The site on this target, a FeoA-like domain protein from Propionibacteriaceae, poses a mixed chemical problem. Helices carrying hydrophobic and charged side chains lie beside strands with exposed backbone. A binder has to cover the greasy patches while finding partners for the polar groups it takes away from water.

The target sequence is: MDTPAQPTKVVPLSSLRPGEHGTICAMDGSCDPAICHRLQLLGFGTGRTISKTRQAPMGGPMVFQVCHVNMCLRRAQADMIMVEVDSDQTCDLT

The starting design, a 90-residue minibinder, is: SPKYYRYRANILLDENGKKELDTVEFVAPADPKSPETVDVKFSNGKTYRFNISDILFEDGIPSLITGTLVENGKEVTNVIAAVDGVELVN

All structures and binding outcomes here are computed, not measured. Each variant is compared with the template, the best design up to that point, and mutations always refer to the binder.

## Variant 1: E20K/S63Y

Binder E20 only grazes target R54, while binder S63 hydrogen-bonds to target Q77 through both side chain and backbone. With E20K/S63Y included, the binder is predicted to fall far short of the template, which stays.

No reliable pose emerges. Tyrosine may be too bulky for the serine's place, and lysine puts a positive charge near an arginine, but the two effects cannot be separated.

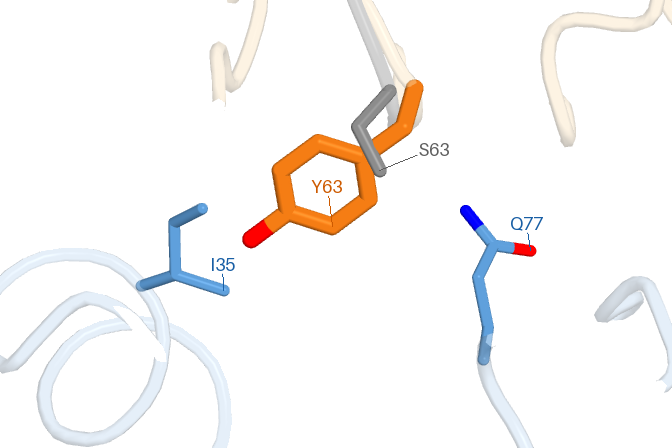
S63Y laid onto the earlier design's pose near target I35 and Q77, with the old side chain gray, the new one orange and target residues blue. Throughout, dashed lines are the polar contacts of just the one model drawn; the discussion ignores those that don't recur across predictions.

## Variant 2: K19Y/L64M

Binder K19 brushes target R54 and N70, and binder L64 lightly touches target L39, L73 and Q77. According to the prediction, K19Y/L64M makes the binder much worse at holding the target, so the template is unchanged.

Again the pose is uncertain. Such faint original contacts do not explain the loss, and either mutation could be responsible.

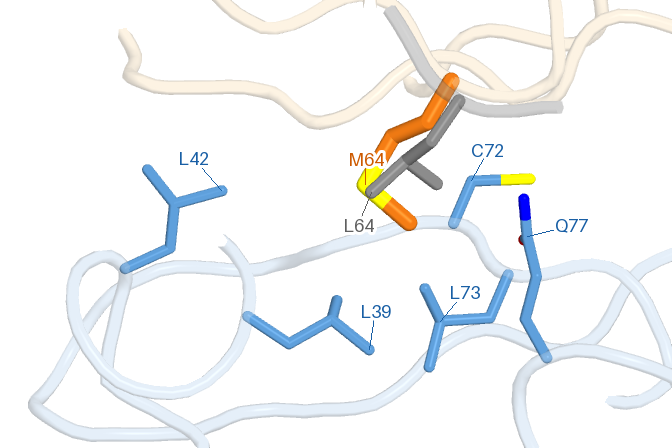
L64M beside target L39, L42, C72, L73 and Q77.

## Variant 3: I80L

Binder I80, in strand 6, packs against target L42, F44 and M71 and pairs its backbone with target C72. In the model, I80L seems to hurt binding severely, and it is dropped.

The complex has no dependable pose. Leucine has the same atoms as isoleucine but branches farther from the backbone, which suggests that the starting interface leans heavily on the exact fit here.

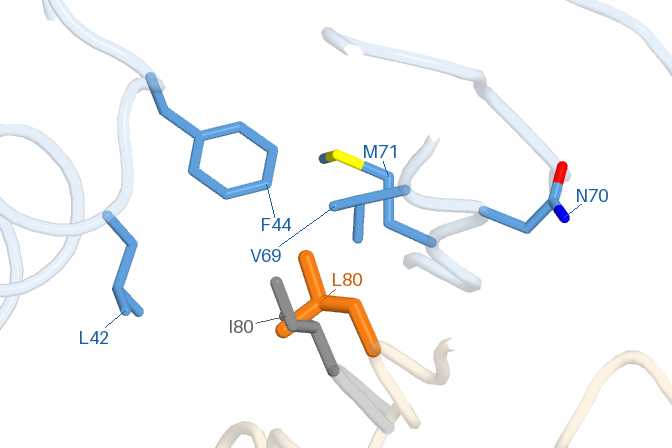
I80L among target L42, F44, V69, N70 and M71.

## Variant 4: L12A/N78R

Binder L12, in strand 1, rests on target N70, and binder N78, in strand 6, has no lasting target contact. With L12A/N78R, predicted binding improves, and this becomes the template.

A12 packs on target V63. R78 lies against target V69 and forms a backbone-to-backbone hydrogen bond with target N70. Binder A82 loses its backbone pairing with target C72, so the pairing shifts along the strand. Trimming the leucine may let strand 6 settle beside target N70, though neither mutation is tested alone.

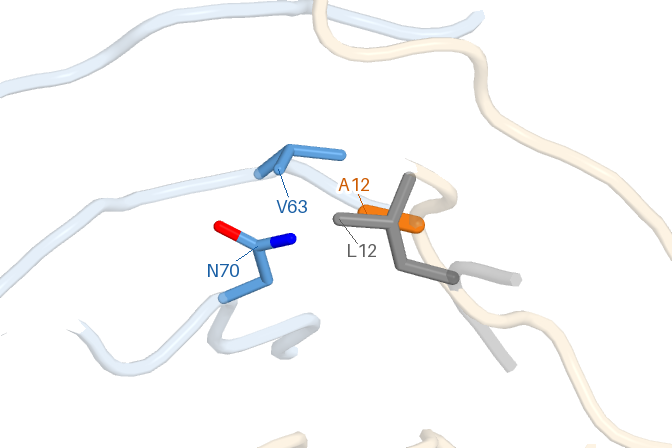
L12A near target V63 and N70.

## Variant 5: I52L/E58D

In strand 4, binder I52 makes no persistent target contact, while binder E58 packs against target D32 and I35. As long as I52L/E58D is present, the binder is expected to underperform the template by a wide margin. Neither mutation is kept.

L52 still makes no steady contact, but D58 puts its negative charge close to target D32. Repulsion is a plausible cause, since the shorter aspartate has less freedom to turn away. An effect of I52L on the fold remains possible.

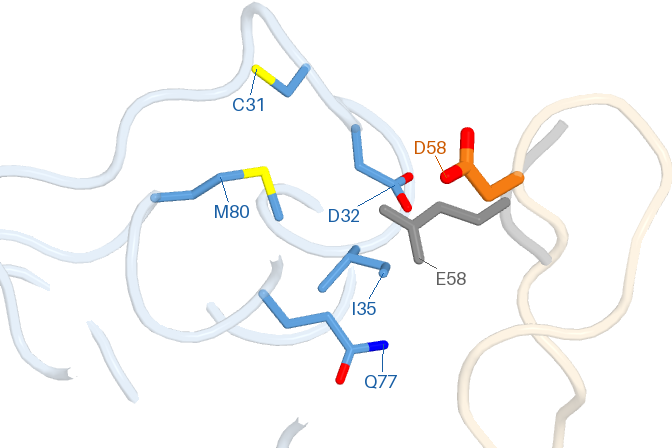
E58D with target C31, D32, I35, Q77 and M80.

## Variant 6: K19Q/L64N

In the current template, binder K19 lies against target T53 and N70, and binder L64 against target I35, L73 and Q77. The prediction is that K19Q/L64N makes the binder better at holding the target, and both mutations are carried forward.

Q19 hydrogen-bonds to target T53 and R54. N64 hydrogen-bonds to target Q77 and the backbone of target C72. An amide can both donate and accept hydrogen bonds, so these side chains probably satisfy polar groups that their predecessors merely covered. The credit belongs to the pair.

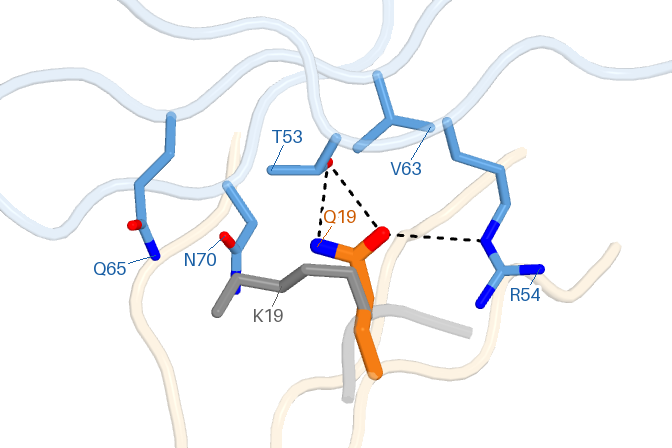
K19Q beside target T53, R54, V63, Q65 and N70.

## Variant 7: I80L

Binder I80 now packs on target L42, F44, V69 and M71, with backbone bonds to target N70 and C72. On this template, I80L looks neutral for predicted binding, and isoleucine stays.

L80 keeps both backbone bonds and the packing on target M71, but gives up the rest. The same mutation was very costly in variant 3. Presumably the hydrogen bonds gained since then spread the load, so a result on one template need not hold on another.

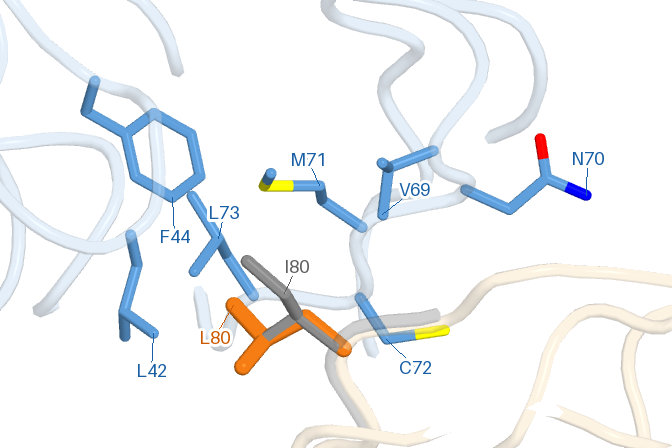
I80L with target L42, F44 and the stretch from V69 to L73.

## Variant 8: T66L

Binder T66, in strand 5, barely reaches target L42. With T66L, computed binding rises above the template's, and the mutation is adopted.

L66 packs against target R38. Arginine has a hydrocarbon stem beneath its charged tip, and leucine appears long enough to cover it. Elsewhere, binder E58 gains a salt bridge with target R74 and binder A12 a backbone hydrogen bond to target N70, which may contribute.

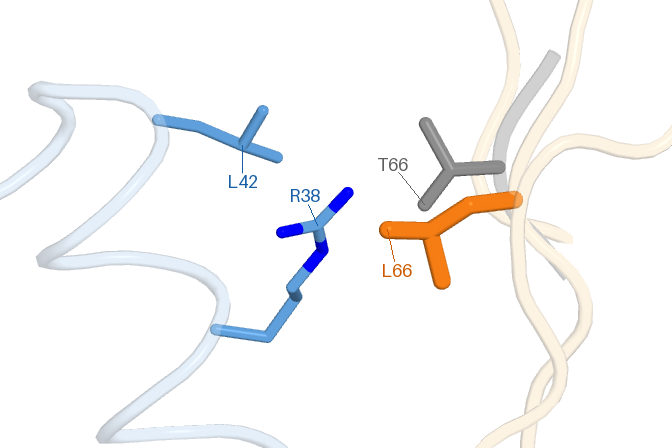
T66L beside target R38 and L42.

## Variant 9: N64S/L66I

Binder N64 links target Q77 with the backbone of target C72, and binder L66 rests on target R38. A binder carrying N64S/L66I is predicted to trail the template badly, and the pair is discarded.

S64 keeps the bond to target Q77 but loses the one to C72, probably because serine is too short. I66 packs on target L42 instead of R38. Both mutations preserve broad chemical character yet lose a specific contact, and either may drive the loss.

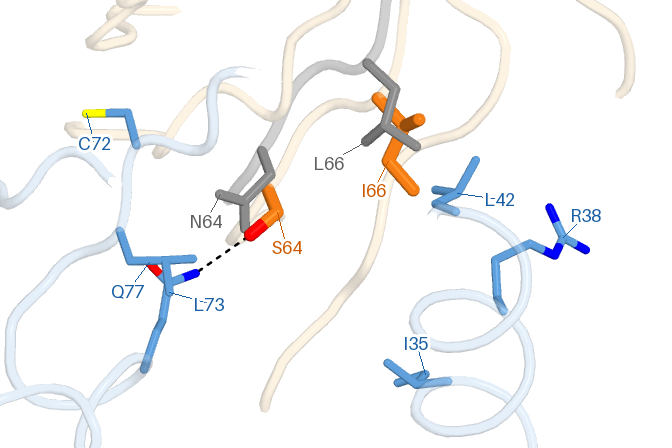
N64S/L66I with target I35, R38, L42, C72, L73 and Q77.

## Variant 10: I11T

Binder I11, in strand 1, has only a glancing contact with target C72. According to the model, I11T leaves the binder far less able to hold the target, so isoleucine remains.

T11 touches target C72 just as lightly, and the small contact changes elsewhere do not explain the result. One possibility is that the binder's own packing needs a hydrophobic side chain here.

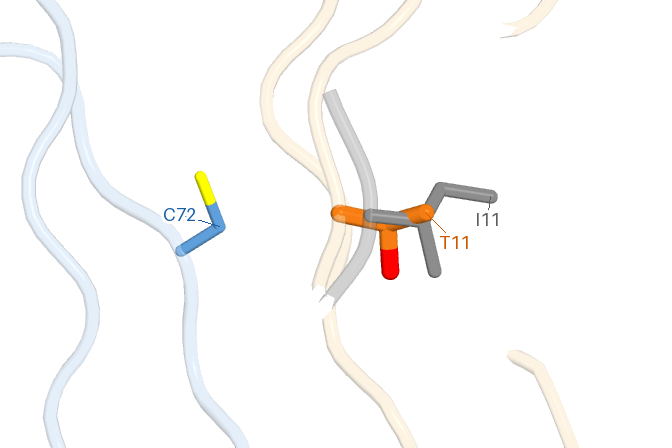
I11T near target C72.

## Variant 11: E58N

Binder E58 now forms a salt bridge with target R74 and a hydrogen bond to target Q77. In the prediction, E58N seems to help binding, and it joins the template.

N58 hydrogen-bonds to the backbone of target C31 and packs on target D32. Binder D84 takes over the salt bridge with target R74. Asparagine is about the size of the aspartate in variant 5 but uncharged, which likely lets it sit comfortably beside the acidic loop.

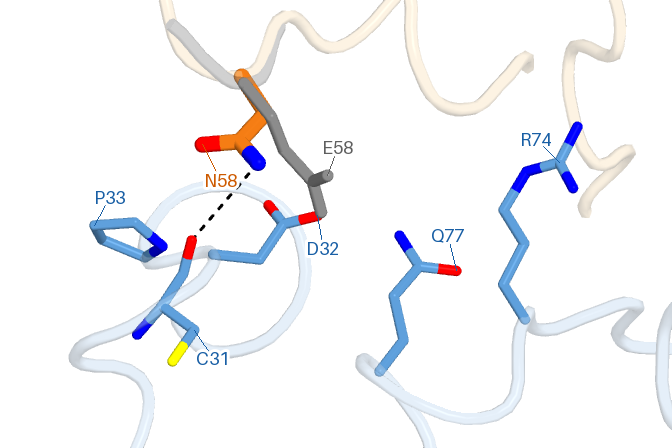
E58N with target C31, D32, P33, R74 and Q77.

## Variant 12: L66A

Binder L66 covers part of target R38. With L66A, predicted binding deteriorates, and leucine is retained.

A66 leaves target R38 and only skims target L42, much as the original threonine did. Binder contacts with target N70 and A34 are also lost. This single change supports the idea that position 66 needs enough reach to pack on the arginine.

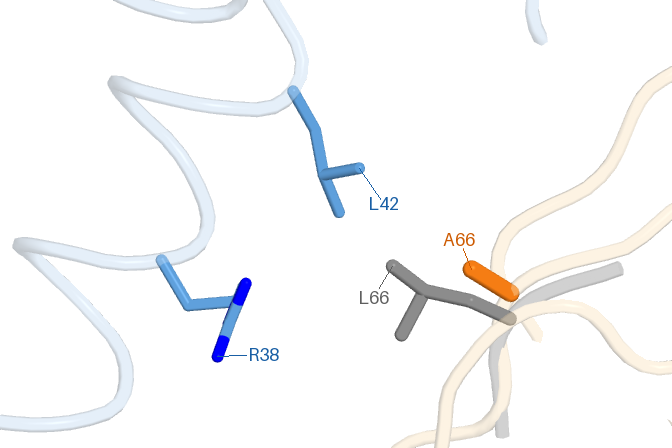
L66A beside target R38 and L42.

## Variant 13: I11V

Binder I11 still just grazes target C72. With I11V included, the binder is expected to track the template closely, and the template stands.

V11 makes the same faint contact. Valine and threonine are nearly the same shape, so the contrast with variant 10 points to polarity, more than size, as the problem there.

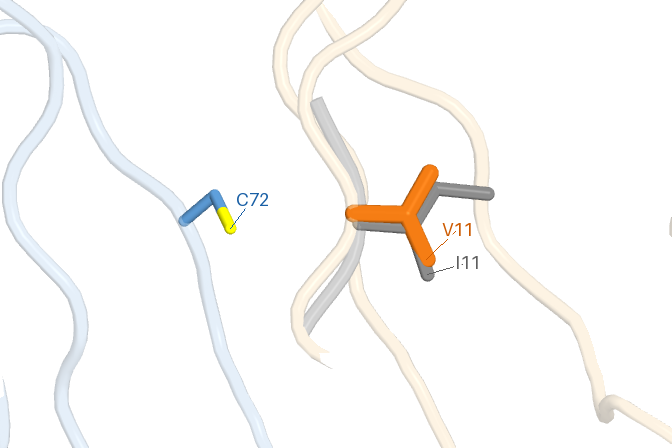
I11V near target C72.

## Variant 14: E20A

Binder E20, in strand 2, is in marginal contact with target R54. According to the prediction, E20A makes the binder no better or worse at holding the target, and it is not adopted.

A20 has no steady target contact. The glutamate apparently adds little, despite the opposite charge nearby. This shifts suspicion in variant 1 toward S63Y, although removing a charge is milder than reversing it.

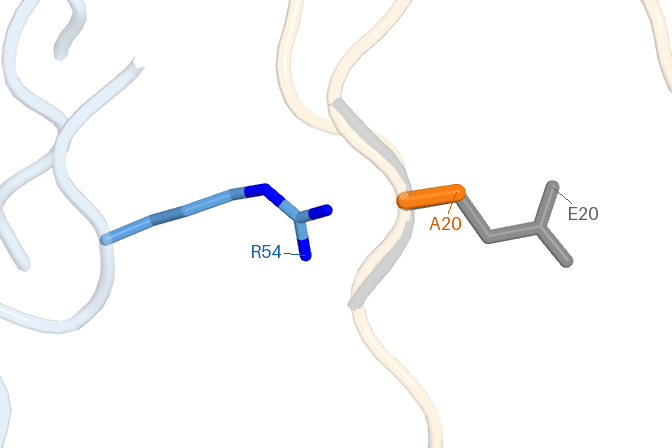
E20A near target R54.

## Variant 15: L21I/I80V

Binder L21 packs on target V63. Binder I80 packs on target V69 and M71 and pairs with the backbone of target N70 and C72. In the model, L21I/I80V seems to hurt binding, so both are set aside.

I21 adds contacts with target R54 and A56, while V80 keeps its backbone bonds but loses target V69. L80 also lost that contact without a penalty, so this alone is a weak explanation. Binder A12 and N64 lose their hydrogen bonds to target N70 and C72, respectively, suggesting that the pair disturbs the wider fit.

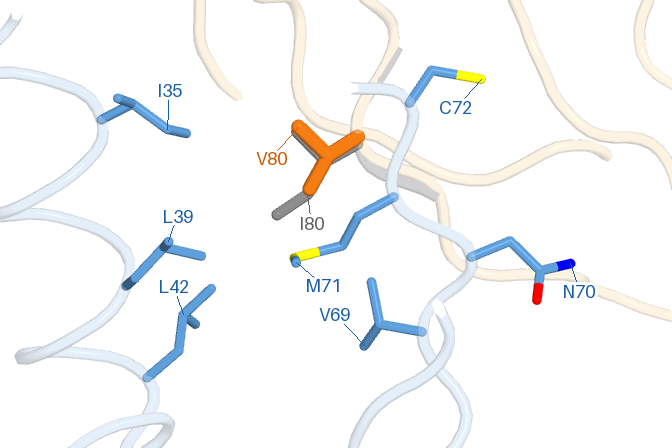
I80V with target I35, L39, L42 and the stretch from V69 to C72.

## Variant 16: L13P/L66T

Binder L13, in strand 1, brushes target N70, and binder L66 packs on target R38. With L13P/L66T, computed binding falls below the template's, and neither mutation is kept.

P13 still brushes target N70, and T66 scarcely touches target R38. Undoing T66L probably costs its benefit. Proline also lacks the backbone NH used in strand pairing, so it may share the blame.

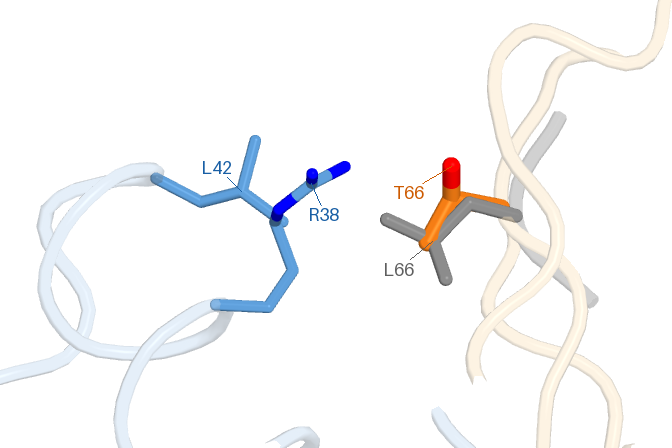
L66T beside target R38 and L42.

## Variant 17: N10Y

Binder N10, in strand 1, rests against target P61. With N10Y in place, the binder is predicted to roughly match the template, which is retained.

Y10 also packs on target P61, while binder D14 loses its hydrogen bond to target N70. Aromatic rings often stack well on proline, but any such benefit appears small or offset here.

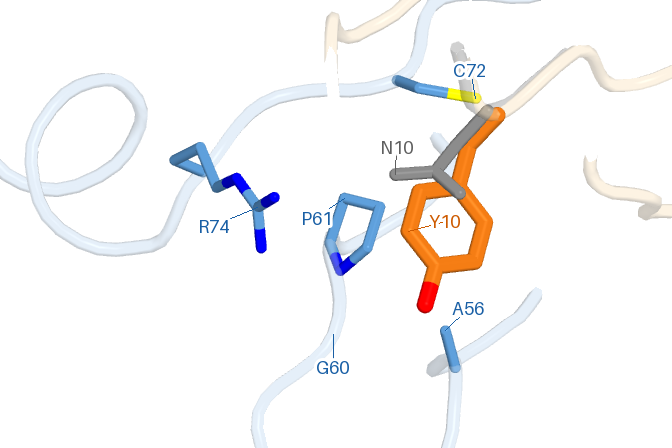
N10Y with target A56, G60, P61, C72 and R74.

## What this target wants

The best design is variant 11, which carries L12A/K19Q/E58N/L64N/T66L/N78R. It has a confidently modelled interface and is predicted to bind far better than the start.

Its sequence is: SPKYYRYRANIALDENGKQELDTVEFVAPADPKSPETVDVKFSNGKTYRFNISDILFNDGIPSNILGTLVENGKEVTRVIAAVDGVELVN

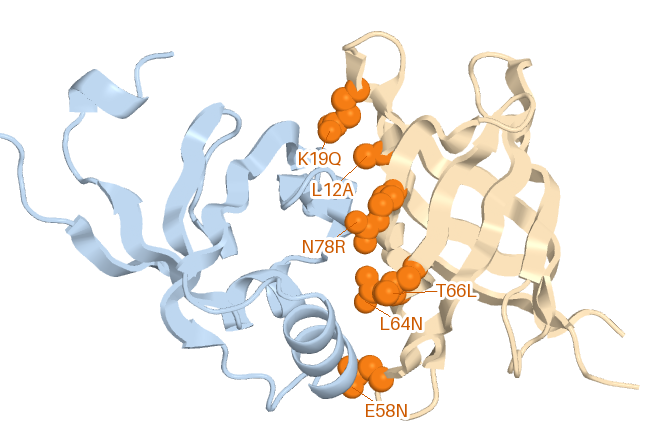
The final complex, with the target pale blue, the binder pale orange and side chains that differ from the start as orange spheres.

The predictions favor a binder strand that pairs with the target's backbone, joining binder R78 and I80 to target N70 and C72. Position 80 suits a hydrophobic side chain against target M71, with isoleucine the safest choice. A small residue at binder position 12 accompanies this arrangement, and binder L21 covers target V63.

Around that strand, the models favor neutral amides: binder Q19 for target T53 and R54, N64 for target C72 and Q77, and N58 for the target's C31 and D32 loop. Only N58 is supported by a single mutation. On the helix, they favor leucine at binder position 66 against target R38, alongside binder L56 and a salt bridge from binder D54. Binder D84 supplies the partner for target R74.

The predictions argue against a short side chain at binder position 66 and a polar one at 11. With less certainty, they also disfavor an acid close to target D32, a bulky ring at binder position 63 and proline at 13. Binder positions 10 and 20 tolerate the single changes tried, with no predicted gain.